# Mutating a minibinder against TsaE

The target is tRNA threonylcarbamoyladenosine biosynthesis protein TsaE, from Bacteroidota.

Target sequence: MNITVNNLQELDTAARQILSNFPNDRIFLLYGDMGAGKTTLVNSFCRVLEVPDSTSSPTFSIVNEYSSPHGPIYHFDFYRLKHEEEALDMGYEDYFYTDAYCFVEWPEKISNLLPEKSRRITLTVVSPSSRTILVK

Starting binder sequence: LEEIIKKYGKQQENLVDFYNDTLRKYKKADPGKKELLGRLMERIAKKMAQFAKDMIEALREAMQ

Co-folded model of the target and the binder:
Amino acid sequence: MNITVNNLQELDTAARQILSNFPNDRIFLLYGDMGAGKTTLVNSFCRVLEVPDSTSSPTFSIVNEYSSPHGPIYHFDFYRLKHEEEALDMGYEDYFYTDAYCFVEWPEKISNLLPEKSRRITLTVVSPSSRTILVK
Amino acid sequence: LEEIIKKYGKQQENLVDFYNDTLRKYKKADPGKKELLGRLMERIAKKMAQFAKDMIEALREAMQ
């Protein structure tokens, strides 16, 4: 699946299209350079999933929890990890089997700990306002 | 009530899948990775046991 988006409105459309094409997937791994729009795409997923404007955060800085009509949604950012063991220490696996949506930024930081049942999304910058989204 | 039973079953299925994925990686891994993956497998196994206990308790309450 390969999508080109030229603005934020098209990004929301792409997020809806991805979720509808992969309705049984819950764990989405977001790859791409810093500034490619991974966090912005996670915000688009949250809008499609009807997350309200206000959210709550857990006490740990690596994972955010959002409320939705479909239950909790988890947003991971592993950018600051130095070692994969740190993910075990924070109990990352506790979120993955809940059947909740998990959107994971910088999944390459824990490449040996990723479940096989996951969807890979790669954001590539085409121009300042344009991105290519590759879903495998 | 049926939704609760289905939810517990789905989470247990996810845990089993994750355990099996980790075991496949463990068998092929270098010694350092084996230690890491072994820790993950033990944690998943403990969660499977806890989920079984939780499901039994939930079923008892639903039948009261």

All structures and binding outcomes here are computational predictions, and none has been measured.

## 1. K to Q at position 33

The starting design is the current lead, and its K33, on helix 2, rests against target N112. With Q here, predicted binding holds. The glutamine only grazes N112, which suggests that neither close packing nor positive charge matters much at this spot. The lead keeps K33.

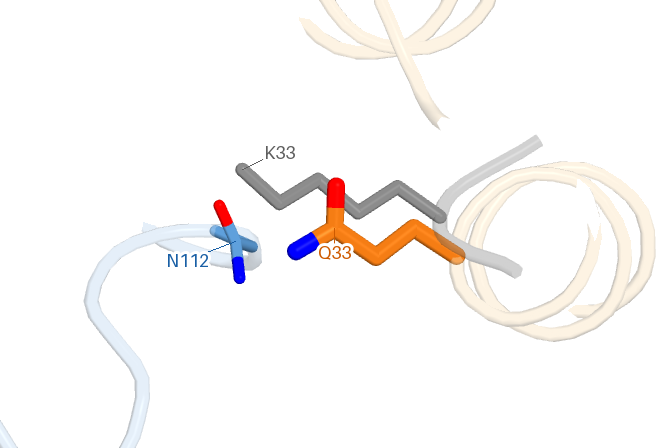
K to Q at position 33 beside target N112, with the old side chain gray, the new one orange and target residues blue. Throughout, dashed lines are the polar contacts of just the one model drawn; the description keeps to bonds found in a majority of the models.

## 2. N to L at position 14 and R to W at position 43

Binder N14, on helix 1, touches target Y97. On helix 2, R43 lies against target L88 and E93, hydrogen bonding to the L88 backbone and forming a salt bridge with E93. Swapping in both mutations is expected to leave a weaker binder. The mutant cannot be placed reliably on the target. Tryptophan may be too bulky here, but the two effects cannot be separated, and neither mutation is kept.

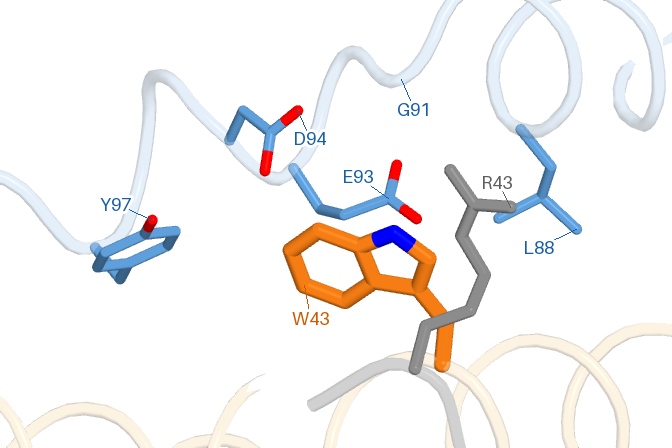
R to W at position 43, with target L88, E93, D94 and Y97.

## 3. D to H at position 21

Binder D21, on helix 1, contacts target E116 and hydrogen bonds to its backbone, bringing like charges close together. Histidine is likely neutral for binding relative to the current lead. H21 meets target P115 and E116 and bonds to the L114 backbone, while binder K25 gains a hydrogen bond to the backbone of target S111. This looks like an even trade, and D21 stays.

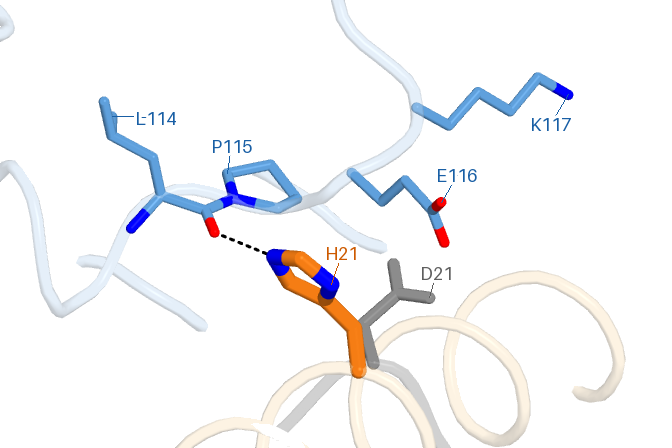
D to H at position 21, near target L114, P115 and E116.

## 4. D to E at position 21

This mutation lengthens the binder's acidic side chain next to target E116. Computed binding stays level. E21 retains both the backbone hydrogen bond and the like-charge pairing. Binder F18 loses contact with target Y92, E93 and F96, and the contacts do not explain why that carries no apparent cost. The lead is unchanged.

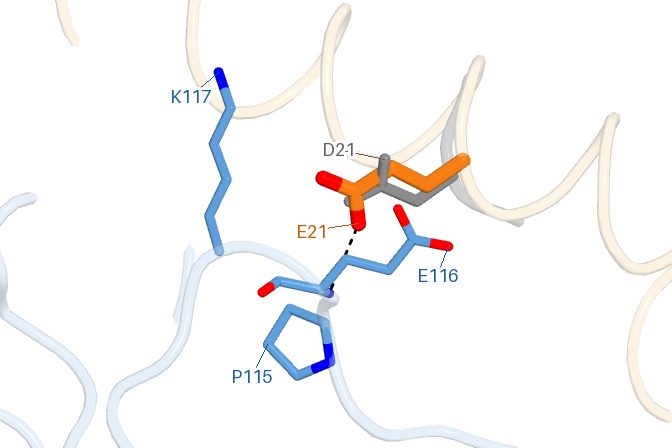
D to E at position 21, near target P115, E116 and K117.

## 5. D to R at position 21

Here the binder's negative charge beside target E116 becomes a positive one. Taken on its own, the mutation appears to disfavor binding in the prediction. No dependable bound arrangement emerges, so the cause is uncertain. Since histidine and glutamate are tolerated, arginine's length or its charge near target K117 may be the trouble. D21 remains.

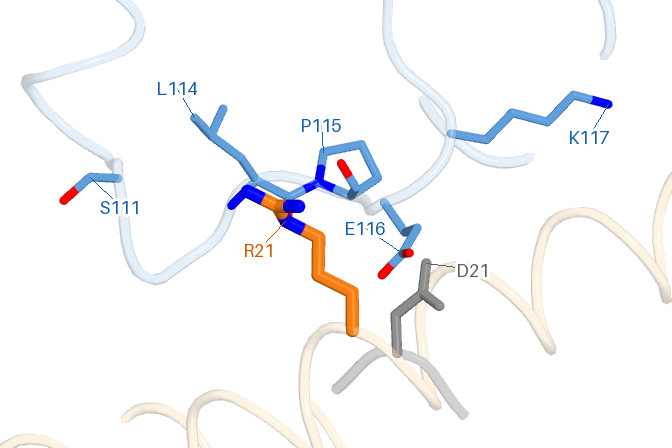
D to R at position 21, with target S111, L114, E116 and K117.

## 6. R to A at position 43

Alanine removes the binder side chain that pairs with target E93 and bonds to the L88 backbone. Modelled binding holds. A43 makes only glancing contact with E93, so the arginine's polar interactions seem to add little overall, perhaps because exposed charges are already well satisfied by water. The lead keeps R43.

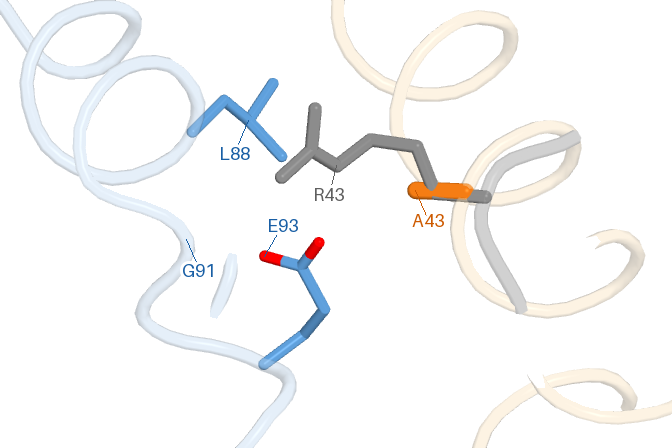
R to A at position 43, facing target L88, G91 and E93.

## 7. F to W at position 18

Binder F18, on helix 1, nestles among target Y92, E93, F96 and P115. Swapping in tryptophan is predicted to leave an equally good binder. W18 reaches the same residues, while binder L40 loses contact with target E93. This largely hydrophobic patch seems to accept either aromatic side chain, and the mutant does not replace the lead.

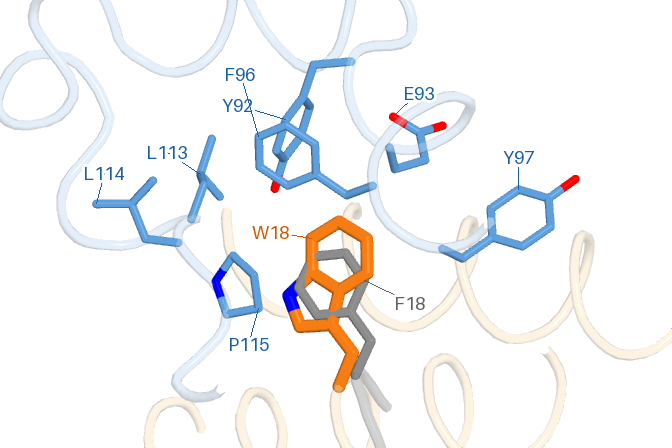
F to W at position 18, among target Y92, E93, F96 and P115.

## 8. F to N at position 51

Binder F51, on helix 2, has no consistent contact with the target. Relative to the current lead, asparagine is predicted to benefit binding. N51 just brushes target Y97, too little to explain the gain. Removing a large ring may let the binder's helices settle differently. N51 is carried forward.

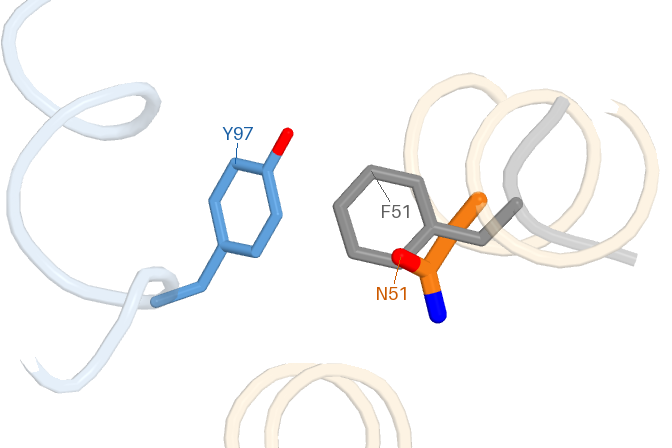
F to N at position 51, near target Y97.

## 9. F to W at position 18, alongside N51

In the new lead, F18 still sits against target Y92, E93, F96 and P115. Given tryptophan in this background, predicted binding rises. W18 keeps those partners, binder L40 gains contact with target L113, and binder K47 gains packing against target Y97. The larger ring may fit better once F51 is gone, so a neutral mutation can be worth retesting after other changes. W18 joins the lead.

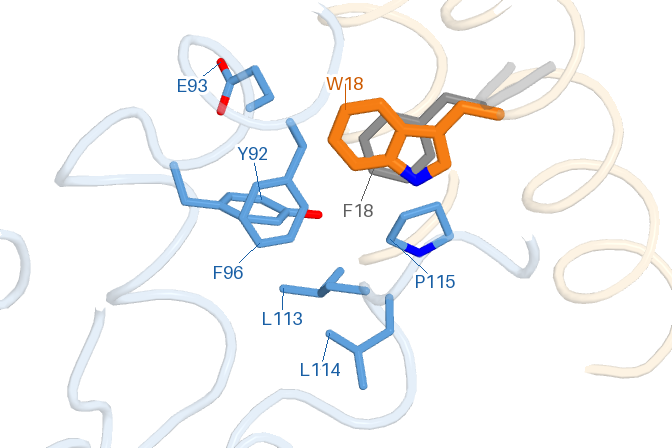
F to W at position 18, with target Y92, F96, L113 and P115.

## 10. K to R at position 47

Binder K47, on helix 2, forms a salt bridge with target D94 and leans on D94 and Y97. On its own, arginine appears neutral for modelled binding. R47 preserves the salt bridge and the Y97 contact, so the two long cations probably do the same job. The mutation is not kept.

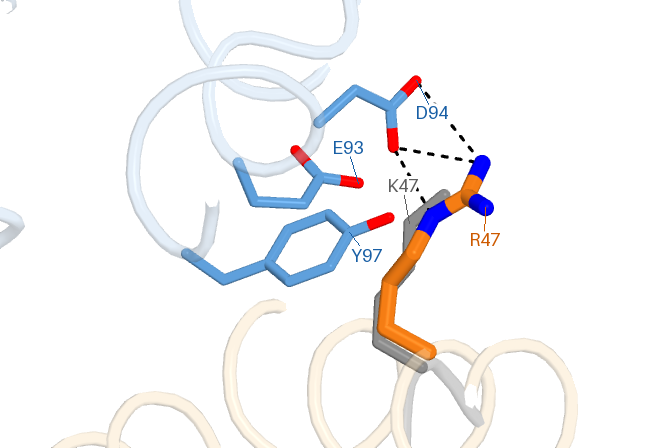
K to R at position 47, beside target E93, D94 and Y97.

## 11. R to N at position 24 and L to R at position 40

Binder R24, on helix 1, makes a salt bridge with target E116, while L40, on helix 2, tucks against target L88, Y92 and L113. With both mutations, predicted binding worsens sharply. There is no trustworthy bound structure to inspect. Forcing a charge into a hydrophobic patch is a plausible cause, but N24 also gives up the charge that pairs with E116, so neither can take sole blame. Both are dropped.

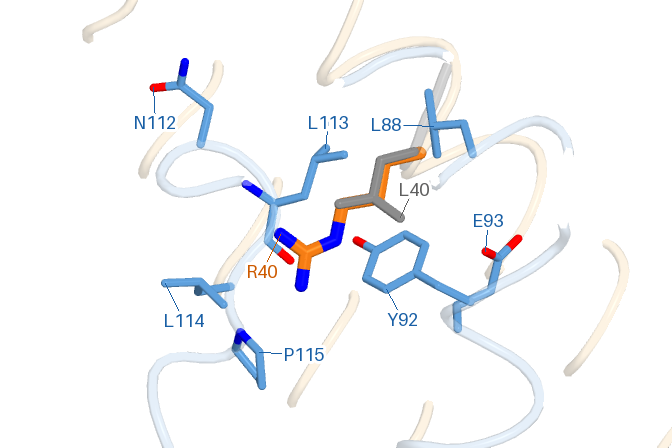
L to R at position 40, among target L88, Y92, E93 and L113.

## 12. L to P at position 15 and R to K at position 43

Binder L15, on helix 1, contacts target Y97, and binder R43 engages target L88 and E93. Swapping in this pair is expected to give a weaker binder. K43 reproduces the arginine's interactions, P15 still touches Y97, and binder W18 now reaches it too. However, binder Q11 loses target Y97 and T98, and binder K10 no longer sits near target K117. Proline lacks the backbone NH that a helix needs and may distort this stretch, though it is not tested alone. The lead stands.

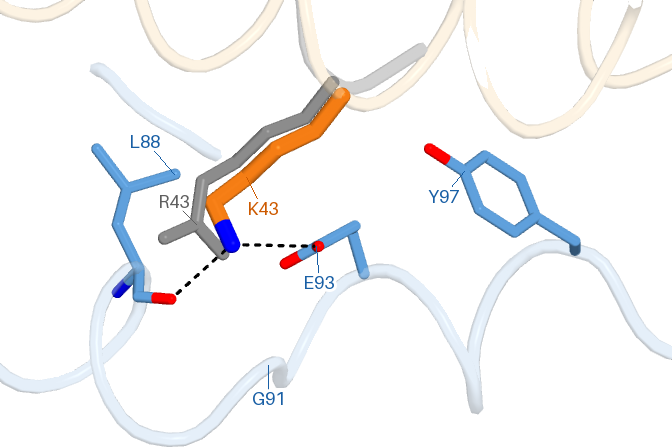
R to K at position 43, with target L88, E93 and Y97.

## 13. R to Y at position 43

An aromatic ring replaces the binder arginine that bonds to target E93 and the L88 backbone. Relative to the current lead, this is predicted to be detrimental to binding. Y43 touches both residues but makes neither polar interaction. Alanine also lacks them and is tolerated in the starting design, so an awkward fit of the large ring is the likelier cause. R43 stays.

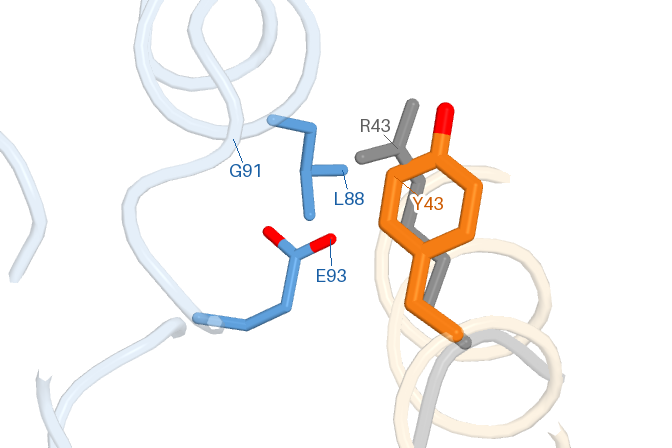
R to Y at position 43, facing target L88, G91 and E93.

## 14. R to H at position 43

The same binder arginine, lying across target L88 and E93, now becomes histidine. Computed binding stays level. H43 contacts both and hydrogen bonds to E93. Binder K47 also reaches E93, while binder D21 loses its bond to the target E116 backbone. A compact polar ring seems easier to accommodate than tyrosine, but the lead is unchanged.

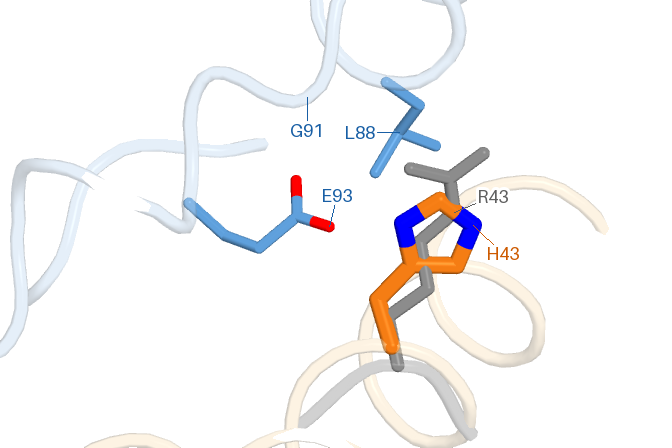
R to H at position 43, facing target L88, G91 and E93.

## 15. W to Q at position 18

A flexible amide replaces the binder ring seated against target Y92, E93, F96 and P115. Taken alone, this mutation appears to strongly disfavor predicted binding. Q18 leaves that patch for target Y97. Binder Q11 and L15 both lose Y97 and Q11 loses target T98, although binder K47 picks up target E93. The aromatic ring probably anchors helix 1, and W18 is retained.

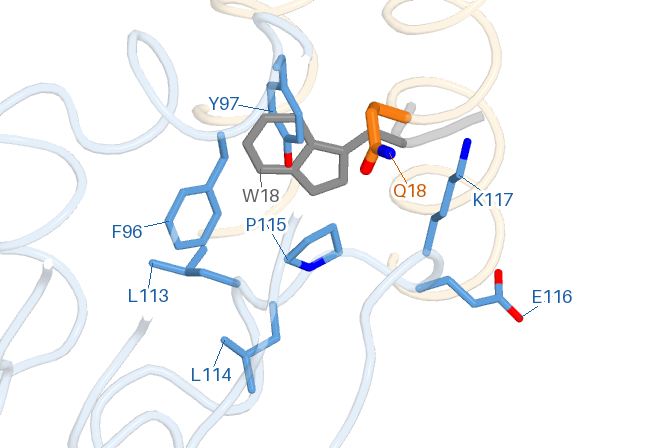
W to Q at position 18, with target F96, Y97, L113 and P115.

## 16. I to L at position 44

Binder I44, on helix 2, makes no lasting contact with the target. With leucine, modelled binding improves. L44 only skims target E93, so direct contact explains little. Leucine branches farther from the backbone and generally suits helices better, which may help support the neighboring interface residues. L44 is carried forward.

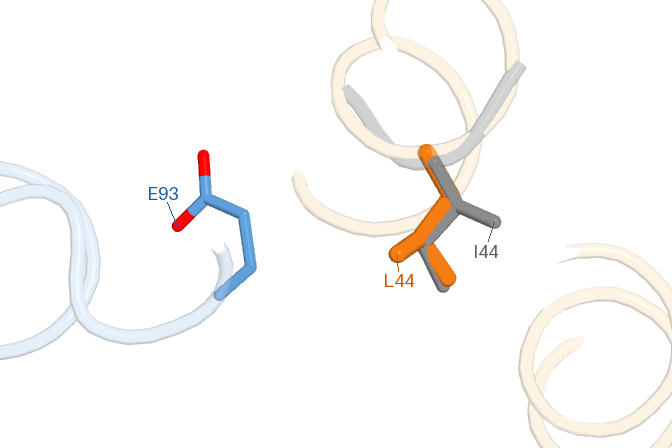
I to L at position 44, near target E93.

## 17. K to N at position 47 and A to P at position 49

On binder helix 2, K47 pairs with target D94 and rests on Y97, while A49 has no regular target partner. Swapping in both mutations is predicted to make a stronger binder. N47 trades the salt bridge for a hydrogen bond to D94 and keeps Y97, and P49 stays off the interface. The shorter amide may fit well, or proline may bend the helix usefully, but neither is isolated. Both enter the lead.

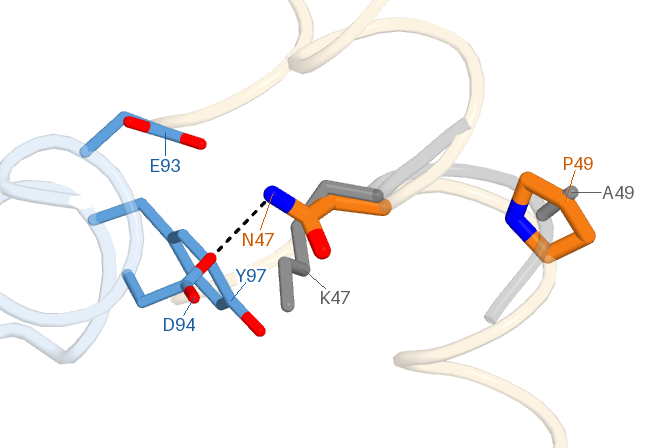
K to N at position 47 and A to P at position 49, with target E93, D94 and Y97.

## 18. W to V at position 18

Binder W18, still against target Y92, E93, F96 and P115, becomes a small hydrophobic residue. Predicted binding drops steeply. V18 touches only target Y97, which binder Q11 and N14 both lose. New contacts from binder K10, L36 and L44 to target D99, L88 and Y97, respectively, do not compensate. Hydrophobicity seems insufficient without the reach and broad face of a ring, so W18 stays.

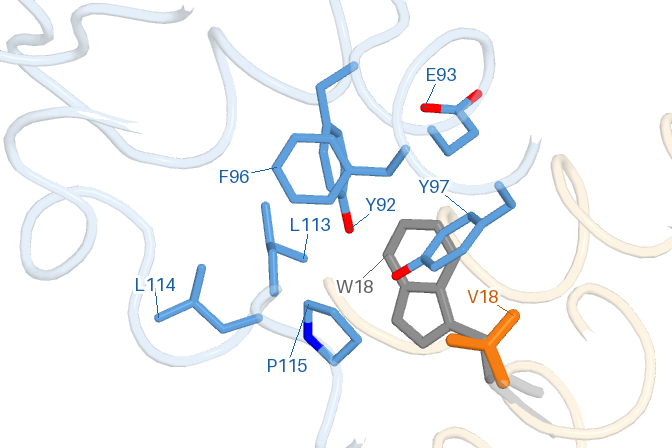
W to V at position 18, among target Y92, F96, Y97 and P115.

## The best design and what the predictions favor

The best design is mutant 17, which differs from the start by carrying W18, L44, N47, P49 and N51. It is predicted to bind far better than the start, with a confidently modelled interface.

Final binder sequence: LEEIIKKYGKQQENLVDWYNDTLRKYKKADPGKKELLGRLMERLAKNMPQNAKDMIEALREAMQ

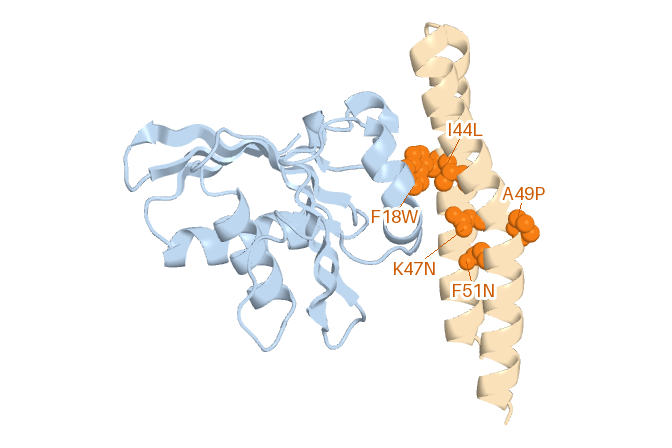
The final complex, with the target pale blue, the binder pale orange and side chains that differ from the start as orange spheres.

The predictions most clearly favor a large aromatic residue at binder position 18, against target Y92, F96 and P115, with tryptophan ahead of phenylalanine once N51 is present. Nearby, binder L40 covers target L88, Y92 and L113 and is probably best kept hydrophobic, though the evidence comes from a double mutant that also removes the R24 charge facing target E116.

Binder Q11, N14, L15 and N47 gather around target Y97, and position 47 accommodates side chains that donate a hydrogen bond to target D94. At the margins, the predictions favor leucine at binder position 44 and asparagine at 51, while N47 and P49 are supported only as a pair.

Several charged binder positions look more forgiving: 33 accepts K or Q, 21 accepts D, E or H, and 43 accepts R, A or H. The predictions argue against glutamine or valine at 18, arginine at 21 and tyrosine at 43. Less certainly, since each comes with a second mutation, they also discourage tryptophan at 43, arginine at 40 and proline at 15.